# A nanobody against the ATP-dependent Clp protease adaptor

The target is the ATP-dependent Clp protease adaptor: MNSAVLSEMSNKKLKRKSKRGTWQVTLHDDNVNTFDHVIDCLVDICAHNEFQAHQCALIVHNRKRCVIYKDTWAGCETVKQLLRSEGLTVTVEKHETN

The starting nanobody, numbered sequentially along its chain: QVQLVESGGGLVQAGGSLRLSCAASGISLEYVIMAWYRQDPGKQRALVARIFTSGRTRYDDSVKGRFTISRDNAKNTVHLQMNSLKPEDTAVYYCNAYDKERNEQYWGQGTQVTVSS

This is the structural model for those sequences.
């Protein structure tokens, strides 16, 4: 299995690394922030690459919400506060069920 | 290992100017977002200005047109040019760096800005 496939598998596994206690940050649509501002925030705060940030911004625009970040509660609270300081509408919720 | 050191604060009369500087070590500012926050006694730190890795800047409404954040990647410093200062600008100002890869914020020790009427 080559390095690129292993890296992609690691990314998928990271998104599901802790089903118990995994928290998520959800971005909600608004009519105030520009596309470019949302993309900058996702890249610089949530560590998206530009393609991922653009896709999330489109999903939020079209479906009114998108999960943009997953971490422990403390990690998600930090990201939430940074995104809210930039005027974005975000919520933190527990992703896992029993 | 990451250190942020502010300088340039002080006492100034209303209408005057100050230039705050923040020297960083242990991180390259080119790859992190940088910001200036202020803190009033008994209150939480509040964002004043931010500069993204793209170079795009954002400001609190109360300082737009008066303050300018800038970054010098070669010197690994960030600055806050504070013009047309008002007594309500009096606060401790903190330099902040956010490392998205570690999900960690770093803070300087703060520098006092006092604007007399």

The structures and the binding outcomes drawn from them are all computed, not measured.

## CDR2 and its neighbours

In trial 1, the starting nanobody is the template, the best design so far, on which replacements are made and judged. Consider phenylalanine 52 to isoleucine with threonine 53 to isoleucine, a pair predicted to worsen binding. The binder's Phe52 lies across the target's His37, Asp40, Cys41, Asp44 and Glu86, whereas isoleucine reaches only Asp44. At position 53, isoleucine still touches Asp44 but loses threonine's hydrogen bonds to it. Either loss could matter, and the template stays.

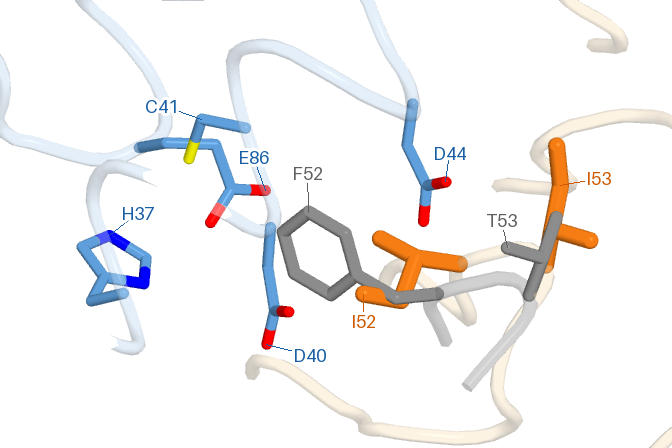
Phenylalanine 52 and threonine 53 to isoleucine, with old side chains gray, new ones orange, and target His37, Asp40, Cys41, Asp44 and Glu86 blue. Each close-up shows one of several predicted models, with close polar atoms joined by dashes; a bond that most other predictions lack is treated as absent in the text.

In trial 2, with arginine 50 to lysine and tyrosine 98 to aspartate, predicted affinity falls steeply. In the template, Arg50 forms a salt bridge with the target's Glu86 and a hydrogen bond with its Ser85, while the binder's Tyr98 rests against target Ile45 and Leu82. The variant cannot be placed reliably, so its contacts are unknown. A carboxylate should suit those hydrophobic residues poorly, but the two replacements cannot be separated here.

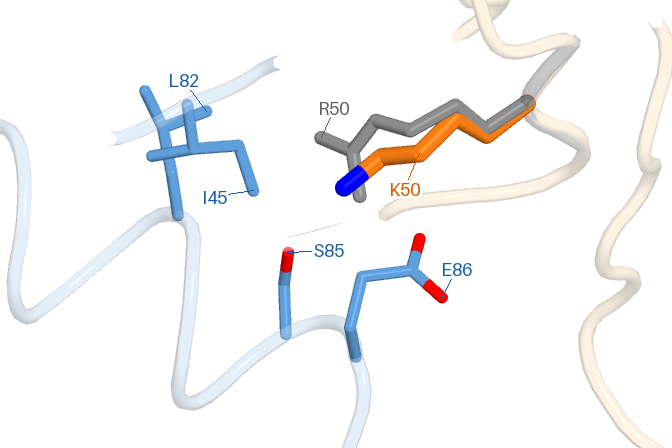
Arginine 50 to lysine, overlaid on the template's pose, with target Ile45, Leu82, Ser85 and Glu86.

For arginine 56 to glycine, in trial 3, predicted binding is about steady. Arginine hydrogen-bonds to the target's His37 and pairs with its Asp40, while glycine only grazes Asp40. A salt bridge can evidently be dispensable, perhaps because water satisfies these charges about as well. A tie leaves the template unchanged.

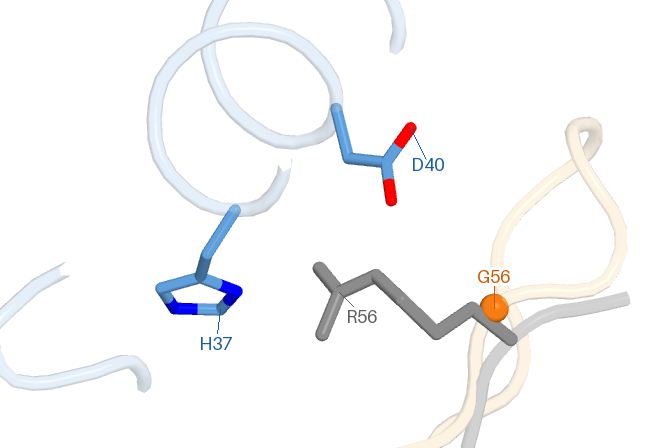
Arginine 56 to glycine, beside target His37 and Asp40.

Introducing isoleucine 33 to alanine in trial 4 raises the binder's predicted affinity. This CDR1 position touches the target's Asp44 with either side chain. Nearby, binder Arg56 moves from target His37 toward Asp36, and binder Arg50 loses its hydrogen bond to target Ser85. A smaller hydrophobic group may crowd the charged Asp44 less, though the contacts do not clearly explain the gain. The Ala33 design becomes the template.

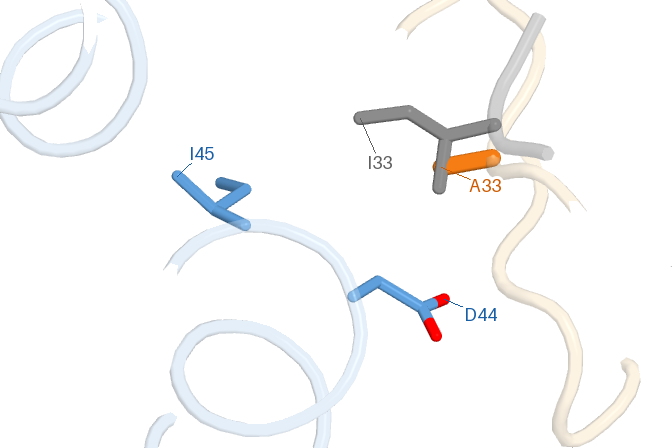
Isoleucine 33 to alanine, beside target Asp44 and Ile45.

In trial 5, arginine 50 to histidine with arginine 56 to isoleucine is expected to weaken binding greatly. The template's Arg50 pairs with target Glu86, and its Arg56 with target Asp40. In the variant the nanobody sits differently: its His50 meets the target's Phe35, and its Ile56 finds no lasting partner. Since position 56 tolerates glycine, suspicion falls on position 50, although this pair cannot establish that.

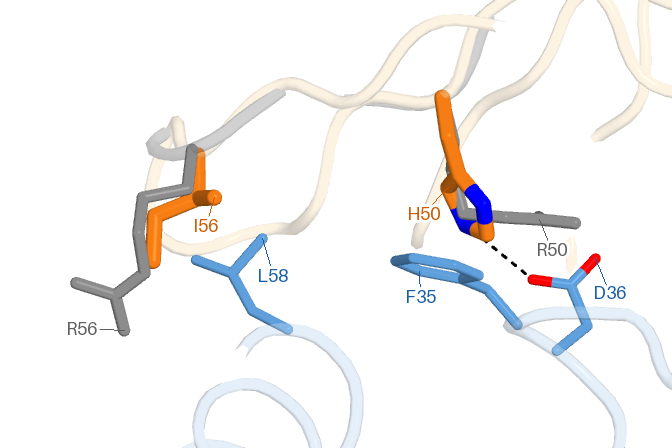
Arginine 50 to histidine and arginine 56 to isoleucine, with the old binder overlaid on the new pose near target Phe35, Asp36 and Leu58.

Within the binder, trial 6's arginine 56 to lysine and tyrosine 98 to phenylalanine leave predicted affinity about the same. Lys56 forms a salt bridge with the target's Asp36 in place of Asp40. The binder's Phe98 covers target Ile45 and Leu82 as tyrosine does, suggesting that the ring matters more than its hydroxyl. Neither replacement is kept.

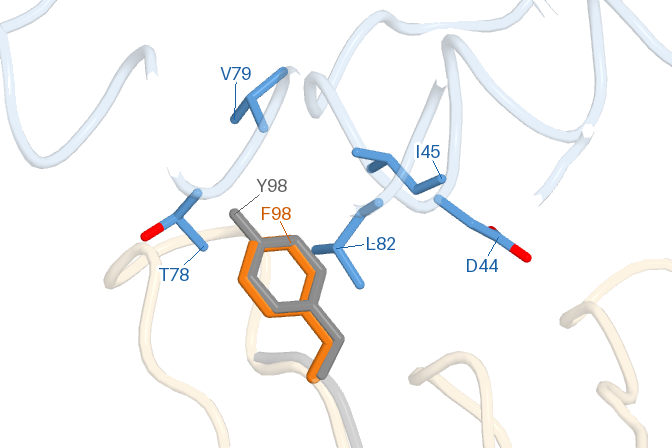
Tyrosine 98 to phenylalanine, among target Asp44, Ile45, Thr78, Val79 and Leu82.

For trial 7, consider phenylalanine 52 to tryptophan, which is predicted to worsen binding. The larger ring reaches the target's Ile45 and hydrogen-bonds to its Glu86, but leaves His37, Asp40 and Cys41. The binder's Thr53 also loses its backbone hydrogen bond to target Asp44. Phenylalanine seems to fit this helical surface, while the bulkier indole probably displaces its neighbours.

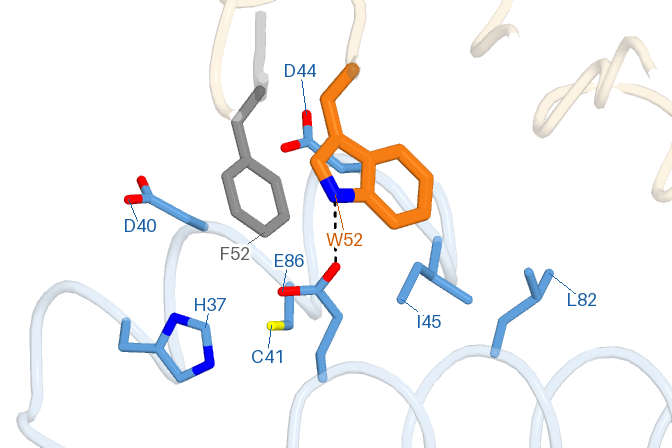
Phenylalanine 52 to tryptophan, with target residues including His37, Asp40, Cys41, Asp44, Ile45 and Glu86.

## CDR3 and the surface around target Ala47

In trial 8, when the replacement is asparagine 103 to phenylalanine, predicted affinity decreases. The binder's Asn103 hydrogen-bonds to the target's Asp71 and the backbone of its Gly75. Phenylalanine has no polar group for this and leans on target Tyr69 instead. The cost may come from the lost bonds or from fitting a large ring into a polar spot.

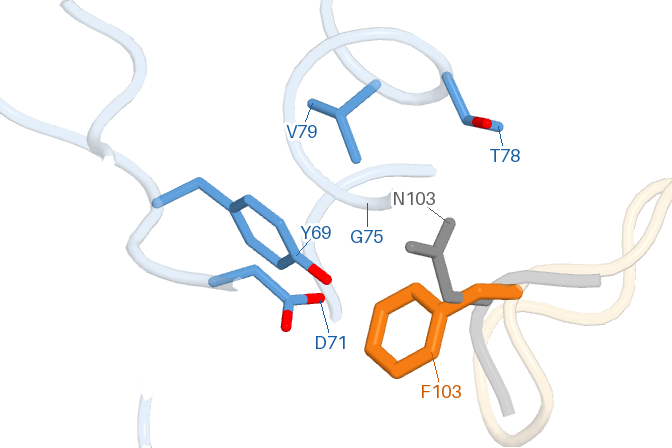
Asparagine 103 to phenylalanine, near target Tyr69, Asp71, Gly75, Thr78 and Val79.

For lysine 100 to phenylalanine, in trial 9, modelled binding is much lower. The binder's Lys100 forms a salt bridge with the target's Asp44, hydrogen-bonds to the backbone of its Val43 and lies against its Ala47. A positive charge suits the end of a helix, where backbone carbonyls are exposed, and phenylalanine offers none. This explanation is an inference from the template, because the variant has no dependable placement.

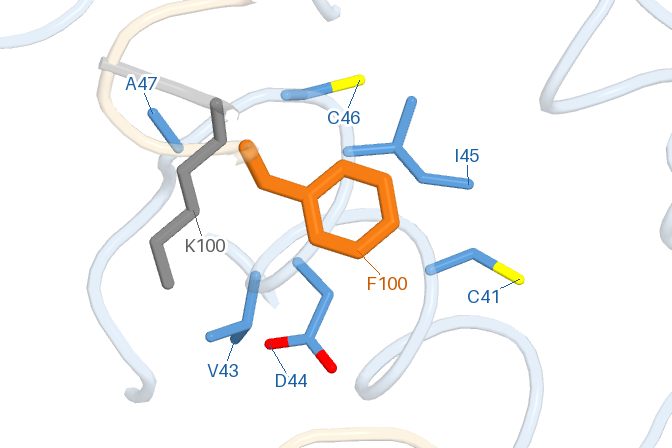
Lysine 100 to phenylalanine, overlaid on the template's pose, with target residues including Val43, Asp44 and Ala47.

## Along the target's acidic helix

Introducing arginine 56 to histidine in trial 10 keeps predicted affinity roughly where it is. Histidine still touches the target's Asp36 and Asp40, with a hydrogen bond to Asp40 replacing the salt bridge. As with glycine, a full positive charge appears unnecessary here. The template retains arginine.

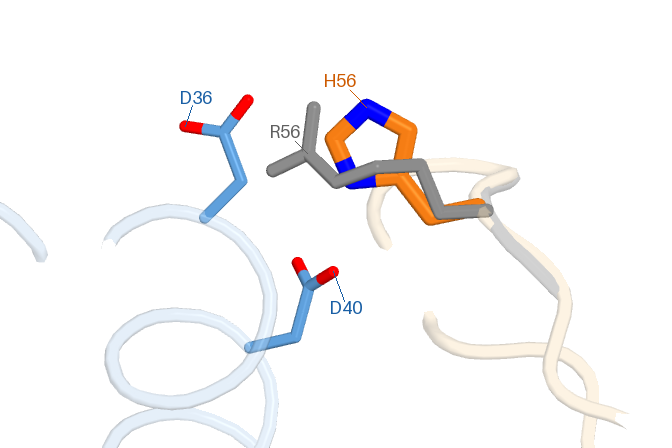
Arginine 56 to histidine, beside target Asp36 and Asp40.

In trial 11, threonine 53 to tyrosine is expected to weaken binding sharply. The backbone hydrogen bond to the target's Asp44 survives, but the side chain's hydrogen bond and close fit disappear. The binder's Lys100 also loses its salt bridge to that same aspartate. Tyrosine has a hydroxyl too, but probably holds it too far from the backbone to do threonine's job.

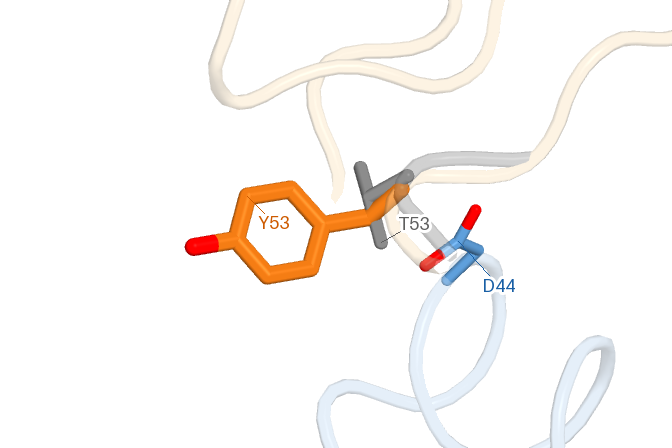
Threonine 53 to tyrosine, beside target Asp44.

Within the binder, trial 12's threonine 53 to asparagine and asparagine 103 to phenylalanine greatly decrease predicted affinity. Asn53 keeps only the backbone bond to the target's Asp44. At position 103, hydrogen bonds to target Asp71 and Gly75 give way to contact with Ala47 and Tyr69. Phe103 alone costs less on this same template in trial 8, so the replacement at 53 likely adds harm, even though asparagine is polar.

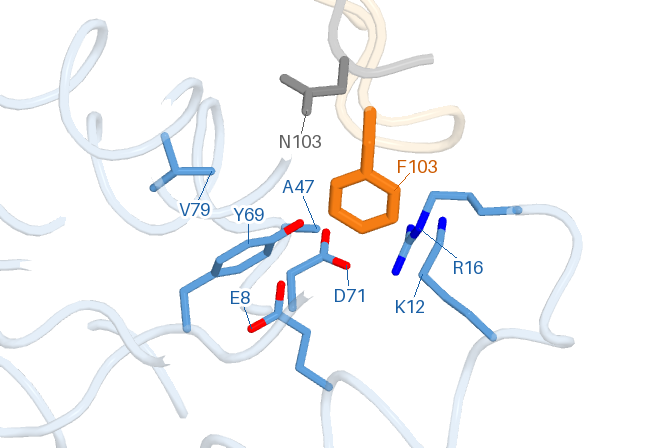
Asparagine 103 to phenylalanine, with target residues including Ala47, Tyr69 and Asp71.

## Around target Glu86 and Asp44

In trial 13, consider valine 32 to alanine with arginine 58 to serine, together predicted to improve binding. Position 32 makes no consistent target contact before or after. The binder's Arg58 engages the target's His37 and forms a salt bridge with its Glu86, whereas serine simply hydrogen-bonds to Glu86. The contacts do not explain the gain. A short side chain may cost less to hold still, or Ala32 may help CDR1 settle, but neither replacement can take the credit alone. Both join Ala33 in the new template.

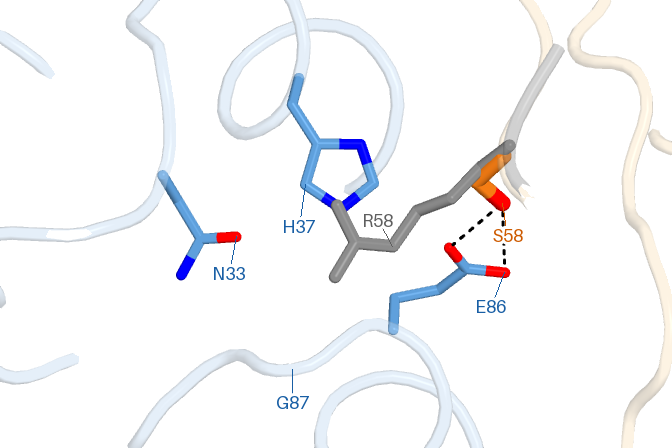
Arginine 58 to serine, near target Asn33, His37, Glu86 and Gly87.

In trial 14, with lysine 100 to leucine, predicted affinity drops a long way. The salt bridge to the target's Asp44 and the hydrogen bond to its Val43 vanish, and leucine merely brushes Asp44, Ile45, Thr78 and Leu82. The whole nanobody moves, taking its Phe52 off target His37 and its Leu47 off target Ser85. Together with trial 9, this suggests that lysine's charged tip helps position the binder.

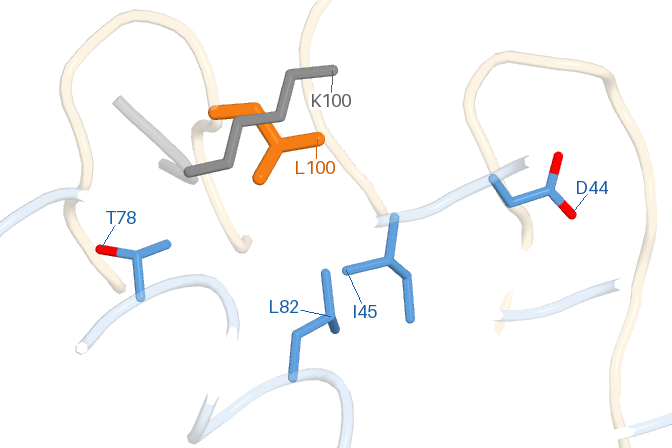
Lysine 100 to leucine, with the old binder overlaid on the new pose near target Asp44, Ile45, Thr78 and Leu82.

For arginine 50 to isoleucine, in trial 15, computed binding is far lower. Arginine lies against the target's Glu86 and pairs with its charge, while the short, neutral isoleucine hardly reaches it. This trial isolates position 50. The lysine variant of trial 2 also fares badly, albeit with a second replacement, so arginine's reach and shape may matter along with its charge.

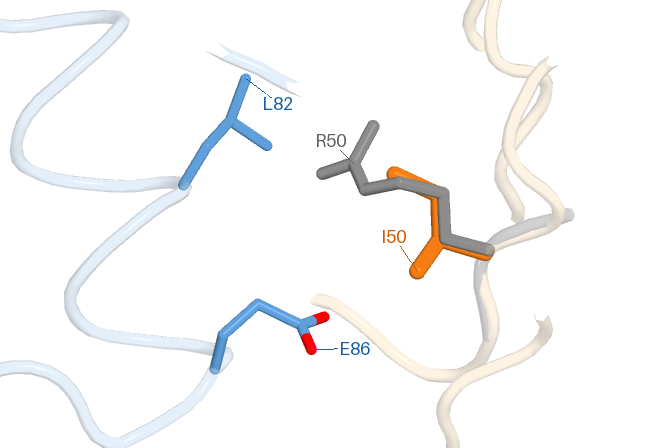
Arginine 50 to isoleucine, with the old binder overlaid on the new pose near target Leu82 and Glu86.

## CDR3 and the target's amino-terminal stretch

In trial 16, glutamate 104 to leucine is expected to leave binding much as it is. Neither side chain holds a stable contact with the target. The neighbouring binder residue Asn103 loses its hydrogen bonds to target Tyr69, Asp71 and Gly75 without evident cost, which hints that the penalty in trial 8 owes something to the ring itself. The template keeps glutamate.

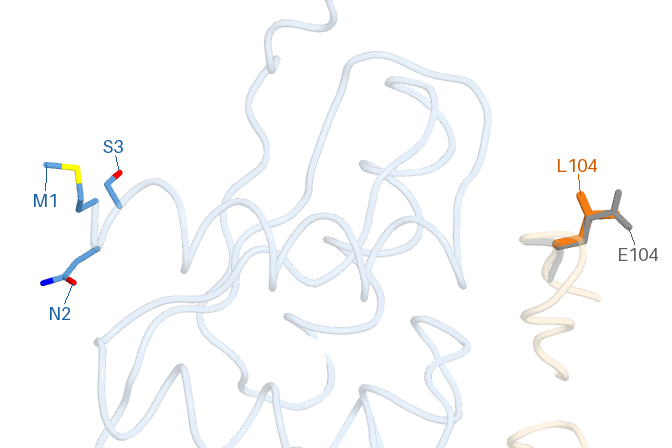
Glutamate 104 to leucine, with target Met1, Asn2 and Ser3.

Introducing arginine 102 to tyrosine in trial 17 roughly preserves predicted affinity. Arginine has no regular partner on the target, while tyrosine rests against its Lys12. The binder's Tyr98 also gains a hydrogen bond to the backbone of target Ile45. These added contacts bring no clear benefit, and the replacement is not carried forward.

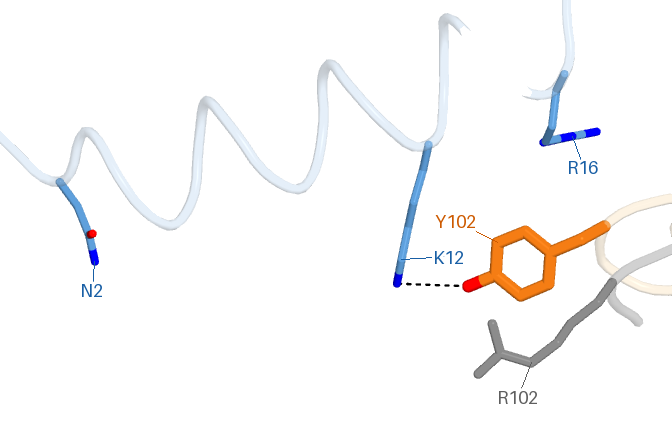
Arginine 102 to tyrosine, with target Asn2, Lys12 and Arg16.

## The whole interface

The best design is the template from trial 13, carrying valine 32 to alanine, isoleucine 33 to alanine and arginine 58 to serine. It is predicted to bind far better than the starting nanobody, and its interface is modelled with confidence.

Its sequence is: QVQLVESGGGLVQAGGSLRLSCAASGISLEYAAMAWYRQDPGKQRALVARIFTSGRTSYDDSVKGRFTISRDNAKNTVHLQMNSLKPEDTAVYYCNAYDKERNEQYWGQGTQVTVSS

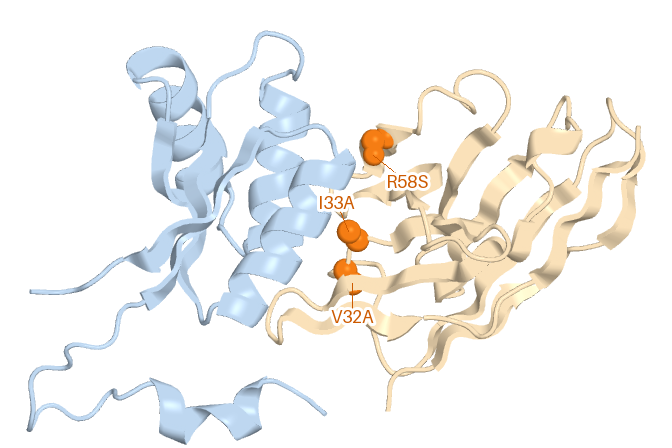
The final complex, with the target pale blue, the binder pale orange and the side chains that differ from the start as orange spheres.

The predictions favor a binder that meets the target's Asp44 and Glu86 precisely. On the binder, that means arginine at 50 to pair with Glu86, lysine at 100 to pair with Asp44, and threonine at 53 to hydrogen-bond to Asp44 at short range. Phenylalanine at 52 spans the surface between those acids. An aromatic ring at 98, tyrosine or phenylalanine, covers the target's Ile45 and Leu82.

Around this core, the predictions favor small binder side chains: alanine at 33, alanine at 32 together with serine at 58, and asparagine over phenylalanine at 103. Position 56 accepts glycine, histidine or lysine, and positions 102 and 104 tolerate the replacements tried. The changes predicted to be worth avoiding are hydrophobic residues in place of the charges at 50 and 100, a larger ring at 52, and bulkier substitutes for threonine at 53.